# Substitutions in an antibody Fv against a DUF6197 family protein

The target was a DUF6197 family protein from Devosiaceae, or possibly one domain of it.

Target sequence: MMATVRENLIAAKALIDTPEKWGKGAYEPSPGCFCILGALFEASGRQTAYGAPYDAIERQLPWGNKSGIVKFNDAPETTHADIMALFDRAIAAQVEA

The binder was an antibody Fv, numbered sequentially along each chain. Its residues are marked VH or VL, and unmarked residues belong to the target. All structures and binding effects were computed, not measured in a laboratory.

Starting design: VH: QVQLVQSGAEVKKPGASVKVSCKASGYAFKYEISGWFRQAPGQGLEWIGDIFAKYRNTNYNEIFKGKATMTADTSTNTAYMELSSLRSEDTAVYYCSRINHGGIADYWGQGTLVTVSS VL: DIQMTQRPDSLSASVGDRVTMSCKSSQSLDTLNGGDSYLTWYQQKPGQPPKLLIYWADDRYSGVPDRFSGSGSGTDFTFTISSLQPEDIATYYCQNNIYGIFTFGQGTKVEIK

Co-folded model of the target and the binder:
């Protein structure tokens, strides 16, 4: 049975669900620490960071000056709480169907 | 200071193989993606593929599947790209690059000319 | 998969001139939230590797002079040199990396009159 987009997002979120597990600047900026793409990559079983879970996150990025996933993740003003809210929005968007 | 230093020029006959190396310094090579590109004389740039050094996960341009093989050695911070069954149209400068986590090729090696002639 | 077409193939301009070139993609390069685009501009001088200038359509890479800029969205992108300098003689390439696949335009060669 293949994992749903929602299940993949939940798994990725869990990998970075505390500030110590989340980072900026690389897929895995320090051991056991991931950016959004690193978390998606790990949750995919190290297959790819791209695909439907990536697209679900990208759709939920804050509209404003500009952002892509990595630009949002790495912005100096972006906090861990912002990352968790982003995942929560993406996960919530999957359940309406 | 990020540096990517490639192996020297190669002259090969059709049907041979070539292996180009790319030694990285100034960044955490193990945790980064290394990309490979080529440029035939007077032509534009073409992506061959990339490799995540730590996990050895590779992505290939479809036209290079079965032709190119990428590997990485994290103990020496060196990426490799091997082309098999060389033809004259494989004559090109081959570049390695660091592809950051945003998918941007921000640092490039100096290039390696591979000439395939009979 | 995604085709990138640059215009013109070459151009000639005087030192101090404003230089503009275009890049068109066969599909939208915009992010799904519509806030940005997967479009990069490189400069390549003869015998040298490409040098990153602009990424995300309009973000200037660190150390790149102010005279270089990018704009556009969707399928239509523009690269501008506000005041051409002698050292800007090069070929300029656009490139997209949407879906993790790298595709380049054919290049625009810039020369001094």
């Amino acid at each position: 049975m293949m994992a749903t987009v929602r299940e993949n997002l939940i798994a990725a979120k869990a990998l970075i669900d505390t500030p110590e597990k989340w980072g900026k600047g690389a897929y895995e900026p320090s051991p056991g620490c991931f950016c959004i793409l690193g978390a998606l990559f790990e949750a995919s079983g190290r297959q790819t960071a791209y695909g439907a879970p990536y697209d679900a996150i990208e759709r939920q990025l804050p509209w404003g000056n500009k952002s892509g996933i990595v630009k949002f993740n790495d912005a100096p003003e972006t906090t861990h709480a912002d990352i968790m809210a982003l995942f929560d929005r993406a996960i919530a968007a999957q359940v309406e169907a | 200071q990020v540096q990517l230093v490639q192996s020297g020029a190669e002259v090969k006959k059709p049907g041979a193989s070539v292996k180009v190396s790319c030694k990285a310094s100034g960044y955490a090579f193990k945790y980064e993606i290394s990309g490979w590109f080529r440029q035939a004389p007077g032509q534009g740039l073409e992506w061959i593929g990339d490799i995540f050094a730590k996990y050895r996960n590779t992505n290939y341009n479809e036209i290079f599947k079965g032709k190119a093989t990428m590997t990485a050695d994290t103990s020496t911070n060196t990426a490799y790209m091997e082309l098999s069954s060389l033809r004259s149209e494989d004559t090109a400068v081959y570049y390695c690059s660091r592809i950051n986590h945003g998918g941007i090729a921000d640092y490039w090696g100096q290039g390696t000319l591979v000439t395939v002639s009979s | 998969d995604i085709q990138m077409t640059q215009r013109p193939d070459s151009l000639s301009a005087s030192v101090g001139d404003r230089v503009t070139m275009s890049c068109k993609s066969s599909q939208s390069l915009d992010t799904l939230n519509g806030g940005d685009s997967y479009l990069t501009w490189y400069q390549q001088k003869p015998g040298q590797p490409p040098k990153l200038l602009i990424y995300w359509a309009d973000d200037r890479y660190s150390g790149v002079p102010d005279r270089f800029s990018g704009s556009g969205s969707g399928t239509d992108f523009t690269f501008t040199i506000s005041s051409l300098q002698p050292e800007d003689i090069a070929t300029y390439y656009c490139q997209n990396n949407i879906y993790g696949i790298f595709t380049f335009g054919q290049g625009t060669k810039v020369e001094i009159k």

The site spanned helices and loops. It presented aromatic residues (Y27, F41, Y50, Y54), acidic ones (E28, E42, D55, E58, D74) and basic ones (R46, R59, K71).

## Step 1: VL L32->G + VL N33->G

In CDR-L1, VL L32 lay against D55, E58 and R59, with a backbone hydrogen bond to E58, while VL N33 touched L61. With both replaced by glycine, predicted binding went down sharply, and no reliable pose emerged. Glycine removes packing surface and frees the backbone, either of which could have unsettled the loop. The pair was discarded.

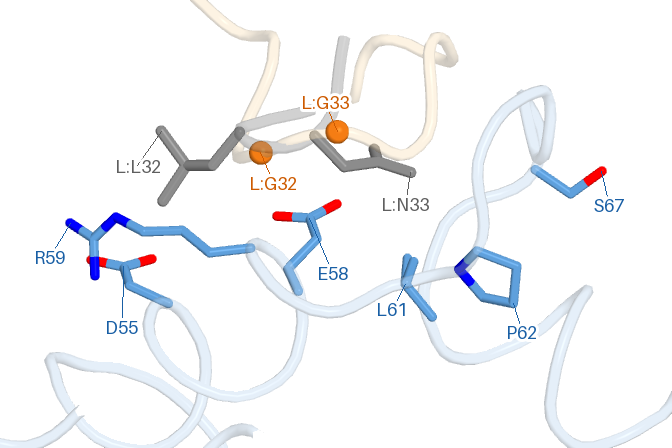
VL L32->G + VL N33->G near D55, E58, R59 and L61, with old side chains gray, new ones orange and target residues blue. Each close-up shows one of several predicted models, with close polar atoms joined by dashes; the discussion ignores those that don't recur across predictions.

## Step 2: VH Y55->R

VH Y55, in CDR-H2, hydrogen-bonded to E28 and E42 and rested on F41 and R46. With arginine present, the modelled hold on the target loosened. Salt bridges formed to both glutamates, and another joined VH D50 to R46, but VH F52 lost Y27 and F41, and VH N57 lost F41. The charge pairs apparently did not repay the lost aromatic packing, and tyrosine stayed.

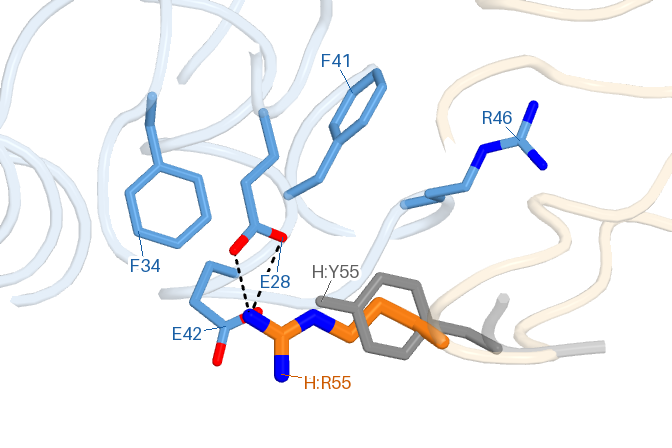
VH Y55->R among E28, F41, E42 and R46.

## Step 3: VL T31->Y

VL T31 sat against E58 in CDR-L1. Tyrosine made for a far worse predicted binder, which could not be placed with confidence. The ring was probably too bulky for this position, and it was rejected.

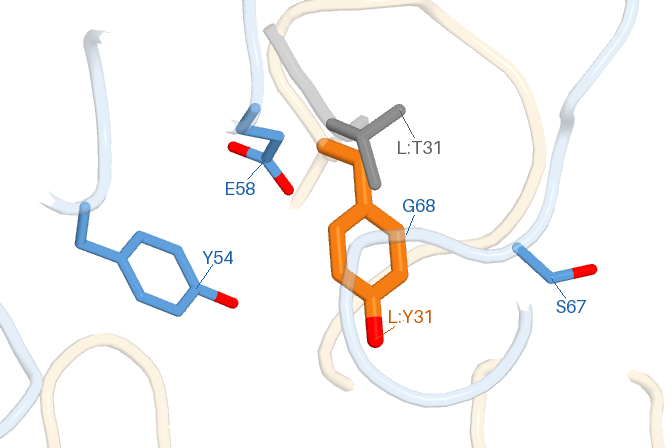
VL T31->Y beside Y54, E58, S67 and G68.

## Step 4: VH Y31->L

VH Y31, in CDR-H1, leaned on E28. Computed binding went up with leucine, and the variant became the best design so far. Leucine only grazed E28, so the contacts did not explain the gain.

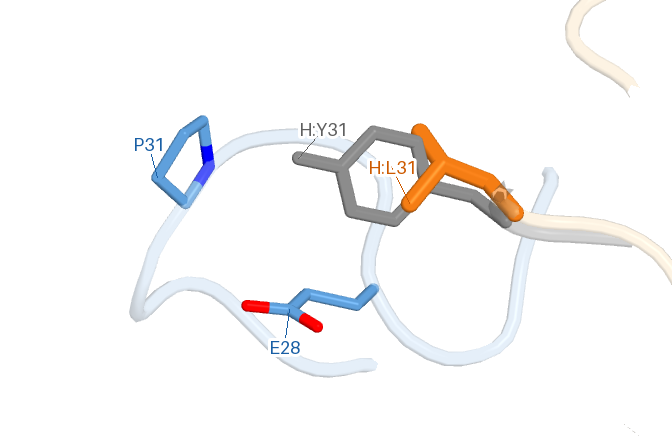
VH Y31->L near E28 and P31.

## Step 5: VH Y55->L + VH N59->H

VH Y55 now hydrogen-bonded to E28 and lay against F41 and R46, while nearby VH N59 brushed Q47. With both substitutions, the predicted hold loosened greatly, leaving no dependable pose. Losing the tyrosine's ring and hydroxyl was a plausible cause, although the histidine may have contributed. Neither was kept.

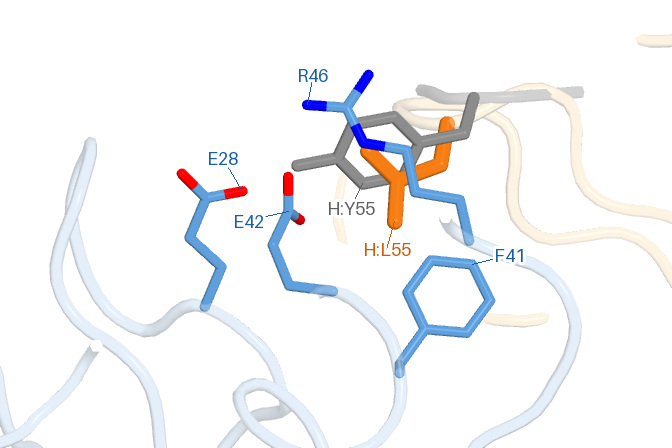
VH Y55->L, laid onto the earlier design's pose, with E28, F41, E42 and R46.

## Step 6: VL G34->V

VL G34, in CDR-L1, made only glancing contact with W63. Valine made for a much poorer binder in the prediction, with no trustworthy pose, and was dropped. The loop may have needed a backbone conformation that glycine allows and branched valine resists.

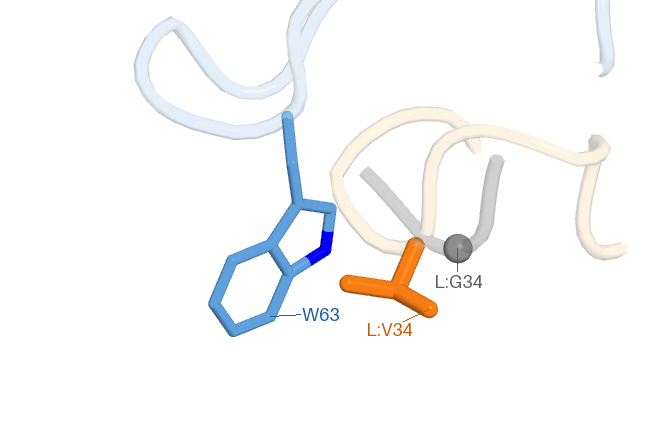
VL G34->V, laid onto the earlier design's pose, beside W63.

## Step 7: VH N57->H

VH N57, in CDR-H2, touched F41 and hydrogen-bonded to the backbone of R46. With histidine, predicted binding stayed about the same. The ring met F41 and Q47 and bonded to the Q47 backbone, while elsewhere VL D58 paired with K66 and VL Y38 lost packing on E58. These exchanges seemed to balance, and the substitution was not adopted.

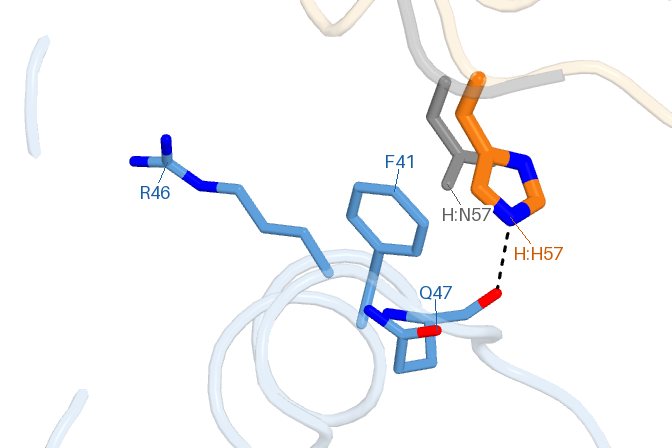
VH N57->H near F41, R46 and Q47.

## Step 8: VL G100->S

VL G100, in CDR-L3, scarcely reached Y50. With serine present, the modelled hold was essentially unchanged. Serine settled against Y50, but VH H101 lost packing on D74, perhaps offsetting that small gain. Glycine was retained.

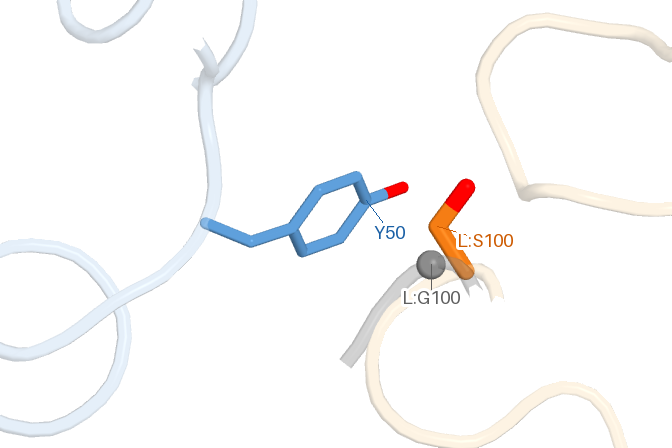
VL G100->S beside Y50.

## Step 9: VL Y99->R

VL Y99, also in CDR-L3, lay at the fringe of Y50 and D55. Arginine made for a better predicted binder, which became the best design so far. It formed a salt bridge with D55, and VL D36 gained contact with S67. The long, positive side chain probably helped by engaging a carboxylate that tyrosine had hardly used.

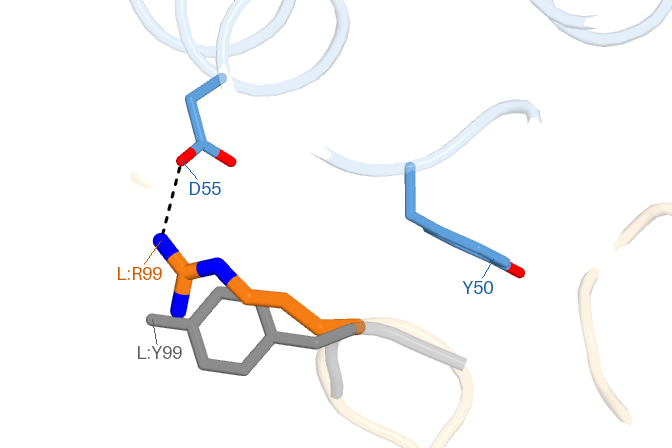
VL Y99->R with Y50 and D55.

## Step 10: VL Y38->W

VL Y38, in CDR-L1, hydrogen-bonded to Y54 and E58 and also pressed against E58. Computed binding went down with tryptophan. The larger ring only skimmed both residues, and the salt bridge from VL D36 to K71 disappeared. Tyrosine was kept, its hydroxyl apparently providing bonds that tryptophan could not reproduce.

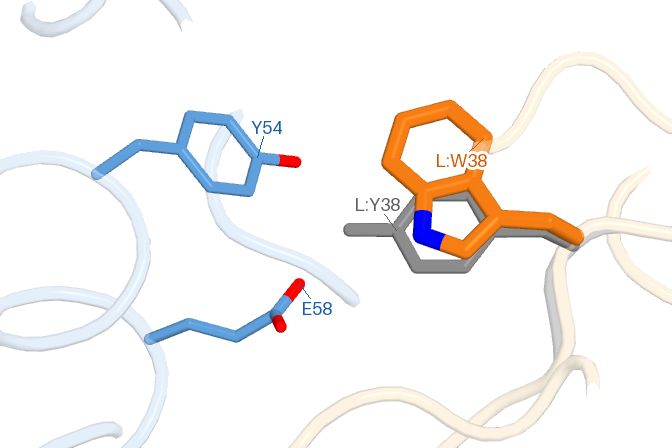
VL Y38->W facing Y54 and E58.

## Step 11: VH K54->H + VL L32->H

VH K54, in CDR-H2, formed a salt bridge with E28, and VL L32 lay along D55, E58 and R59. With both histidines present, the predicted hold loosened. VL H32 preserved the leucine's contacts and added a hydrogen bond to D55, whereas VH H54 found no stable partner and VH Y55 lost its bond to E42. The missing charge was the likelier cause, though neither substitution was tested alone. Both were discarded.

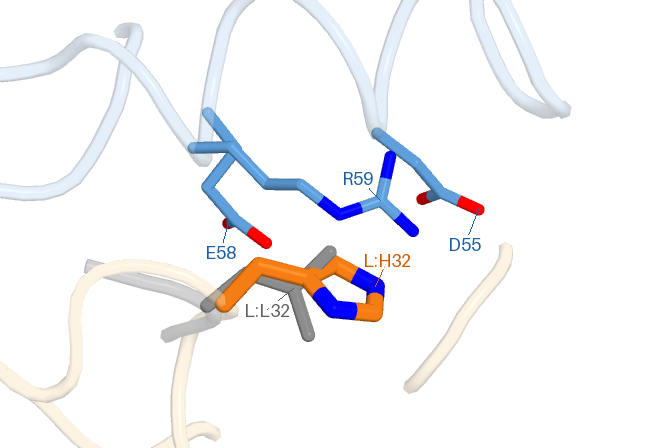
VL L32->H against D55, E58 and R59.

## Step 12: VH L31->Y + VH N57->A

VH L31 grazed E28, while VH N57 touched F41 and bonded to the backbone of R46 and Q47. Together, the substitutions made for a better modelled binder and were carried forward. The restored tyrosine rested on E28, and alanine kept only the F41 contact. VH I33 gained packing on Y27 and VH Y55 on E42, although hydrogen bonds from VH Y55 to E28 and from VH H101 to the G25 backbone were lost. Closer packing may have outweighed the lost bonds, but neither substitution could be credited alone.

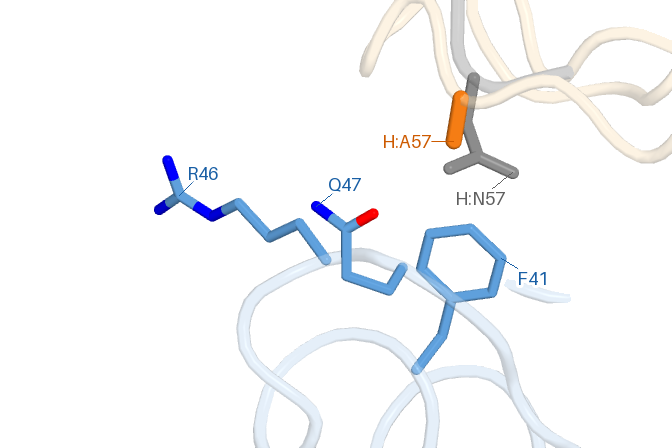
VH N57->A near F41, R46 and Q47.

## Step 13: VH F52->H + VH G102->S

VH F52, in CDR-H2, lay against Y27 and F41, and VH G102, in CDR-H3, just reached V70. Predicted binding went down with this pair, which was set aside. Histidine kept F41 but lost Y27, serine remained marginal at V70, and VH H101 regained its bond to G25. A smaller, more polar ring may have suited the aromatic patch less well, though serine could have shared the responsibility.

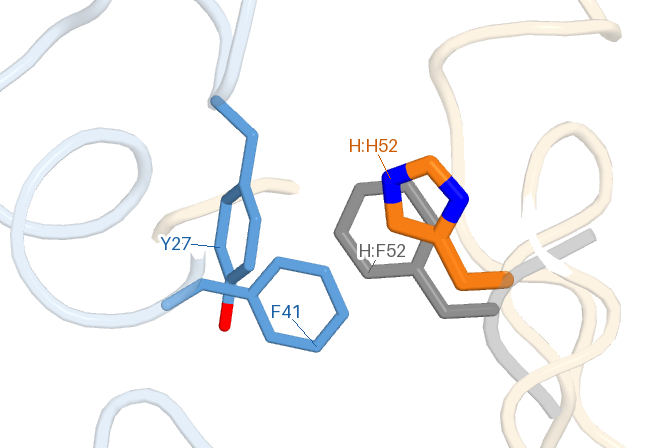
VH F52->H beside Y27 and F41.

## Step 14: VL T31->N

VL T31 still sat against E58. With asparagine present, the computed hold remained much as before, and threonine stayed. Asparagine made the same contact, suggesting that the position accepted small polar side chains but not tyrosine's bulk.

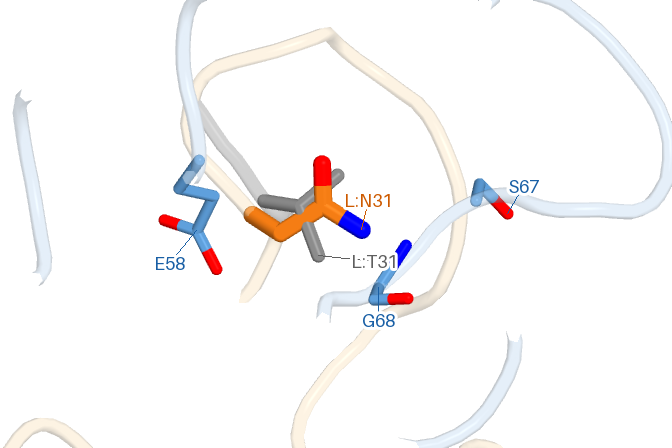
VL T31->N near E58, S67 and G68.

## Step 15: VH Y55->A

VH Y55 lay across F41, E42 and R46 and hydrogen-bonded to E42. Alanine made for a worse predicted binder and was rejected. It still touched F41 and R46 but lost E42, and the positive VH K54 came close to the like-charged R46. VH H101 again bonded to G25. Taken with the arginine and leucine variants, this suggested a need for both ring and hydroxyl.

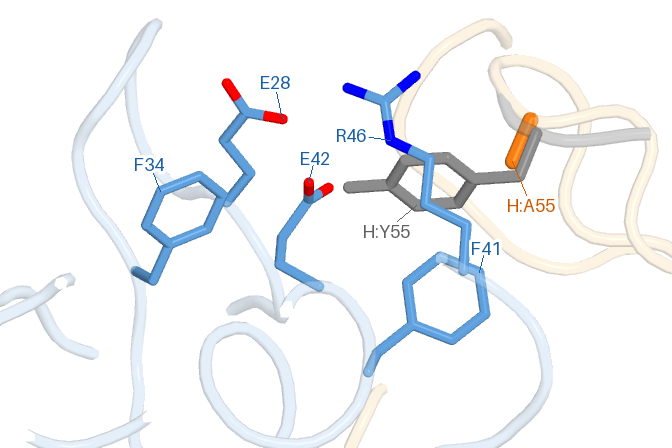
VH Y55->A among E28, F41, E42 and R46.

## Step 16: VH F52->Y + VH G103->L

VH F52 contacted Y27 and F41, while VH G103, in CDR-H3, brushed Y50. With both substitutions, modelled binding went down, and neither was kept. Tyrosine preserved both aromatic contacts, leucine met Y50, and VH Y55 gained a hydrogen bond to R46. However, VH Y55 lost packing on E42, as did VH H101 on D74. Added bulk at either position may have displaced these neighbours.

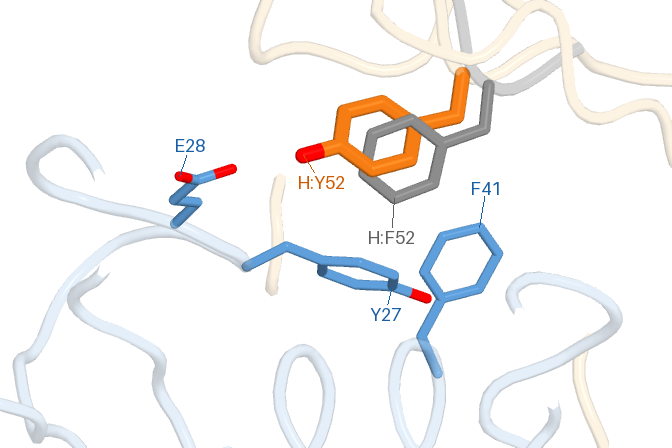
VH F52->Y with Y27, E28 and F41.

## Step 17: VL D36->K

VL D36, in CDR-L1, touched S67 and formed a salt bridge with K71. With lysine present, the predicted hold loosened drastically, and no credible pose remained. The reversal probably turned attraction to K71 into repulsion, so aspartate was retained.

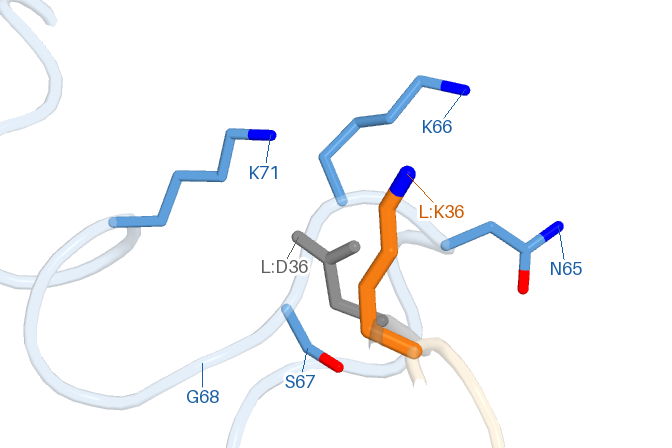
VL D36->K near K66, S67 and K71.

## The final design and what the target wanted

The best design came from step 12. With the VH Y31 substitution reversed, it differed from the start only by VH N57->A + VL Y99->R. It was predicted to bind far better, with a confidently modelled interface.

Final design: VH: QVQLVQSGAEVKKPGASVKVSCKASGYAFKYEISGWFRQAPGQGLEWIGDIFAKYRATNYNEIFKGKATMTADTSTNTAYMELSSLRSEDTAVYYCSRINHGGIADYWGQGTLVTVSS VL: DIQMTQRPDSLSASVGDRVTMSCKSSQSLDTLNGGDSYLTWYQQKPGQPPKLLIYWADDRYSGVPDRFSGSGSGTDFTFTISSLQPEDIATYYCQNNIRGIFTFGQGTKVEIK

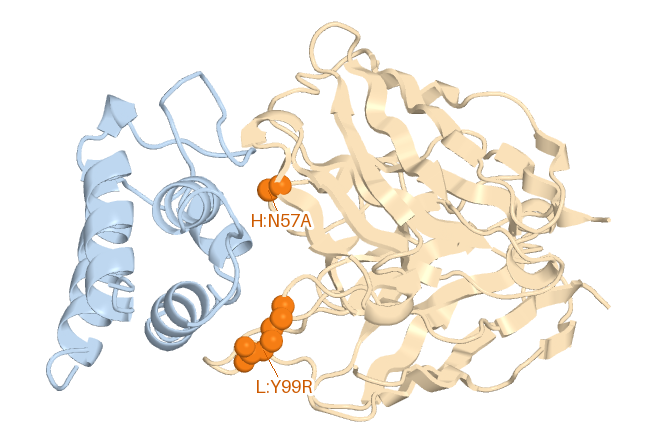
The final complex, with the target pale blue, the binder pale orange and side chains that differ from the start as orange spheres.

On the heavy chain, the predictions favored aromatic packing around Y27 and F41, through VH F52 and VH Y55, with the latter's hydroxyl reaching E42. They also favored a positive VH K54 beside E28 and E42, although VH F52 and VH K54 were changed only alongside other residues. Alanine sufficed at VH 57, and VH 31 showed no clear requirement. VH H101 contacted G25, A26, Y27, V70 and D74 but was never varied.

On the light chain, the predictions favored matched charges, with VL R99 opposite D55 and VL D36 opposite K71, which the untested VL W56 and VL D59 also engaged. The surface around E58 was best served by a small polar residue at VL 31, packing side chains at VL 32 and VL 33, and a hydrogen-bonding tyrosine at VL 38.

The predictions argued against bulk at VL 31, replacing VL G34 with a branched residue, stripping CDR-L1 of its side chains, placing positive charge beside K71, and trading either VH Y55 or VL Y38 for the alternatives tried.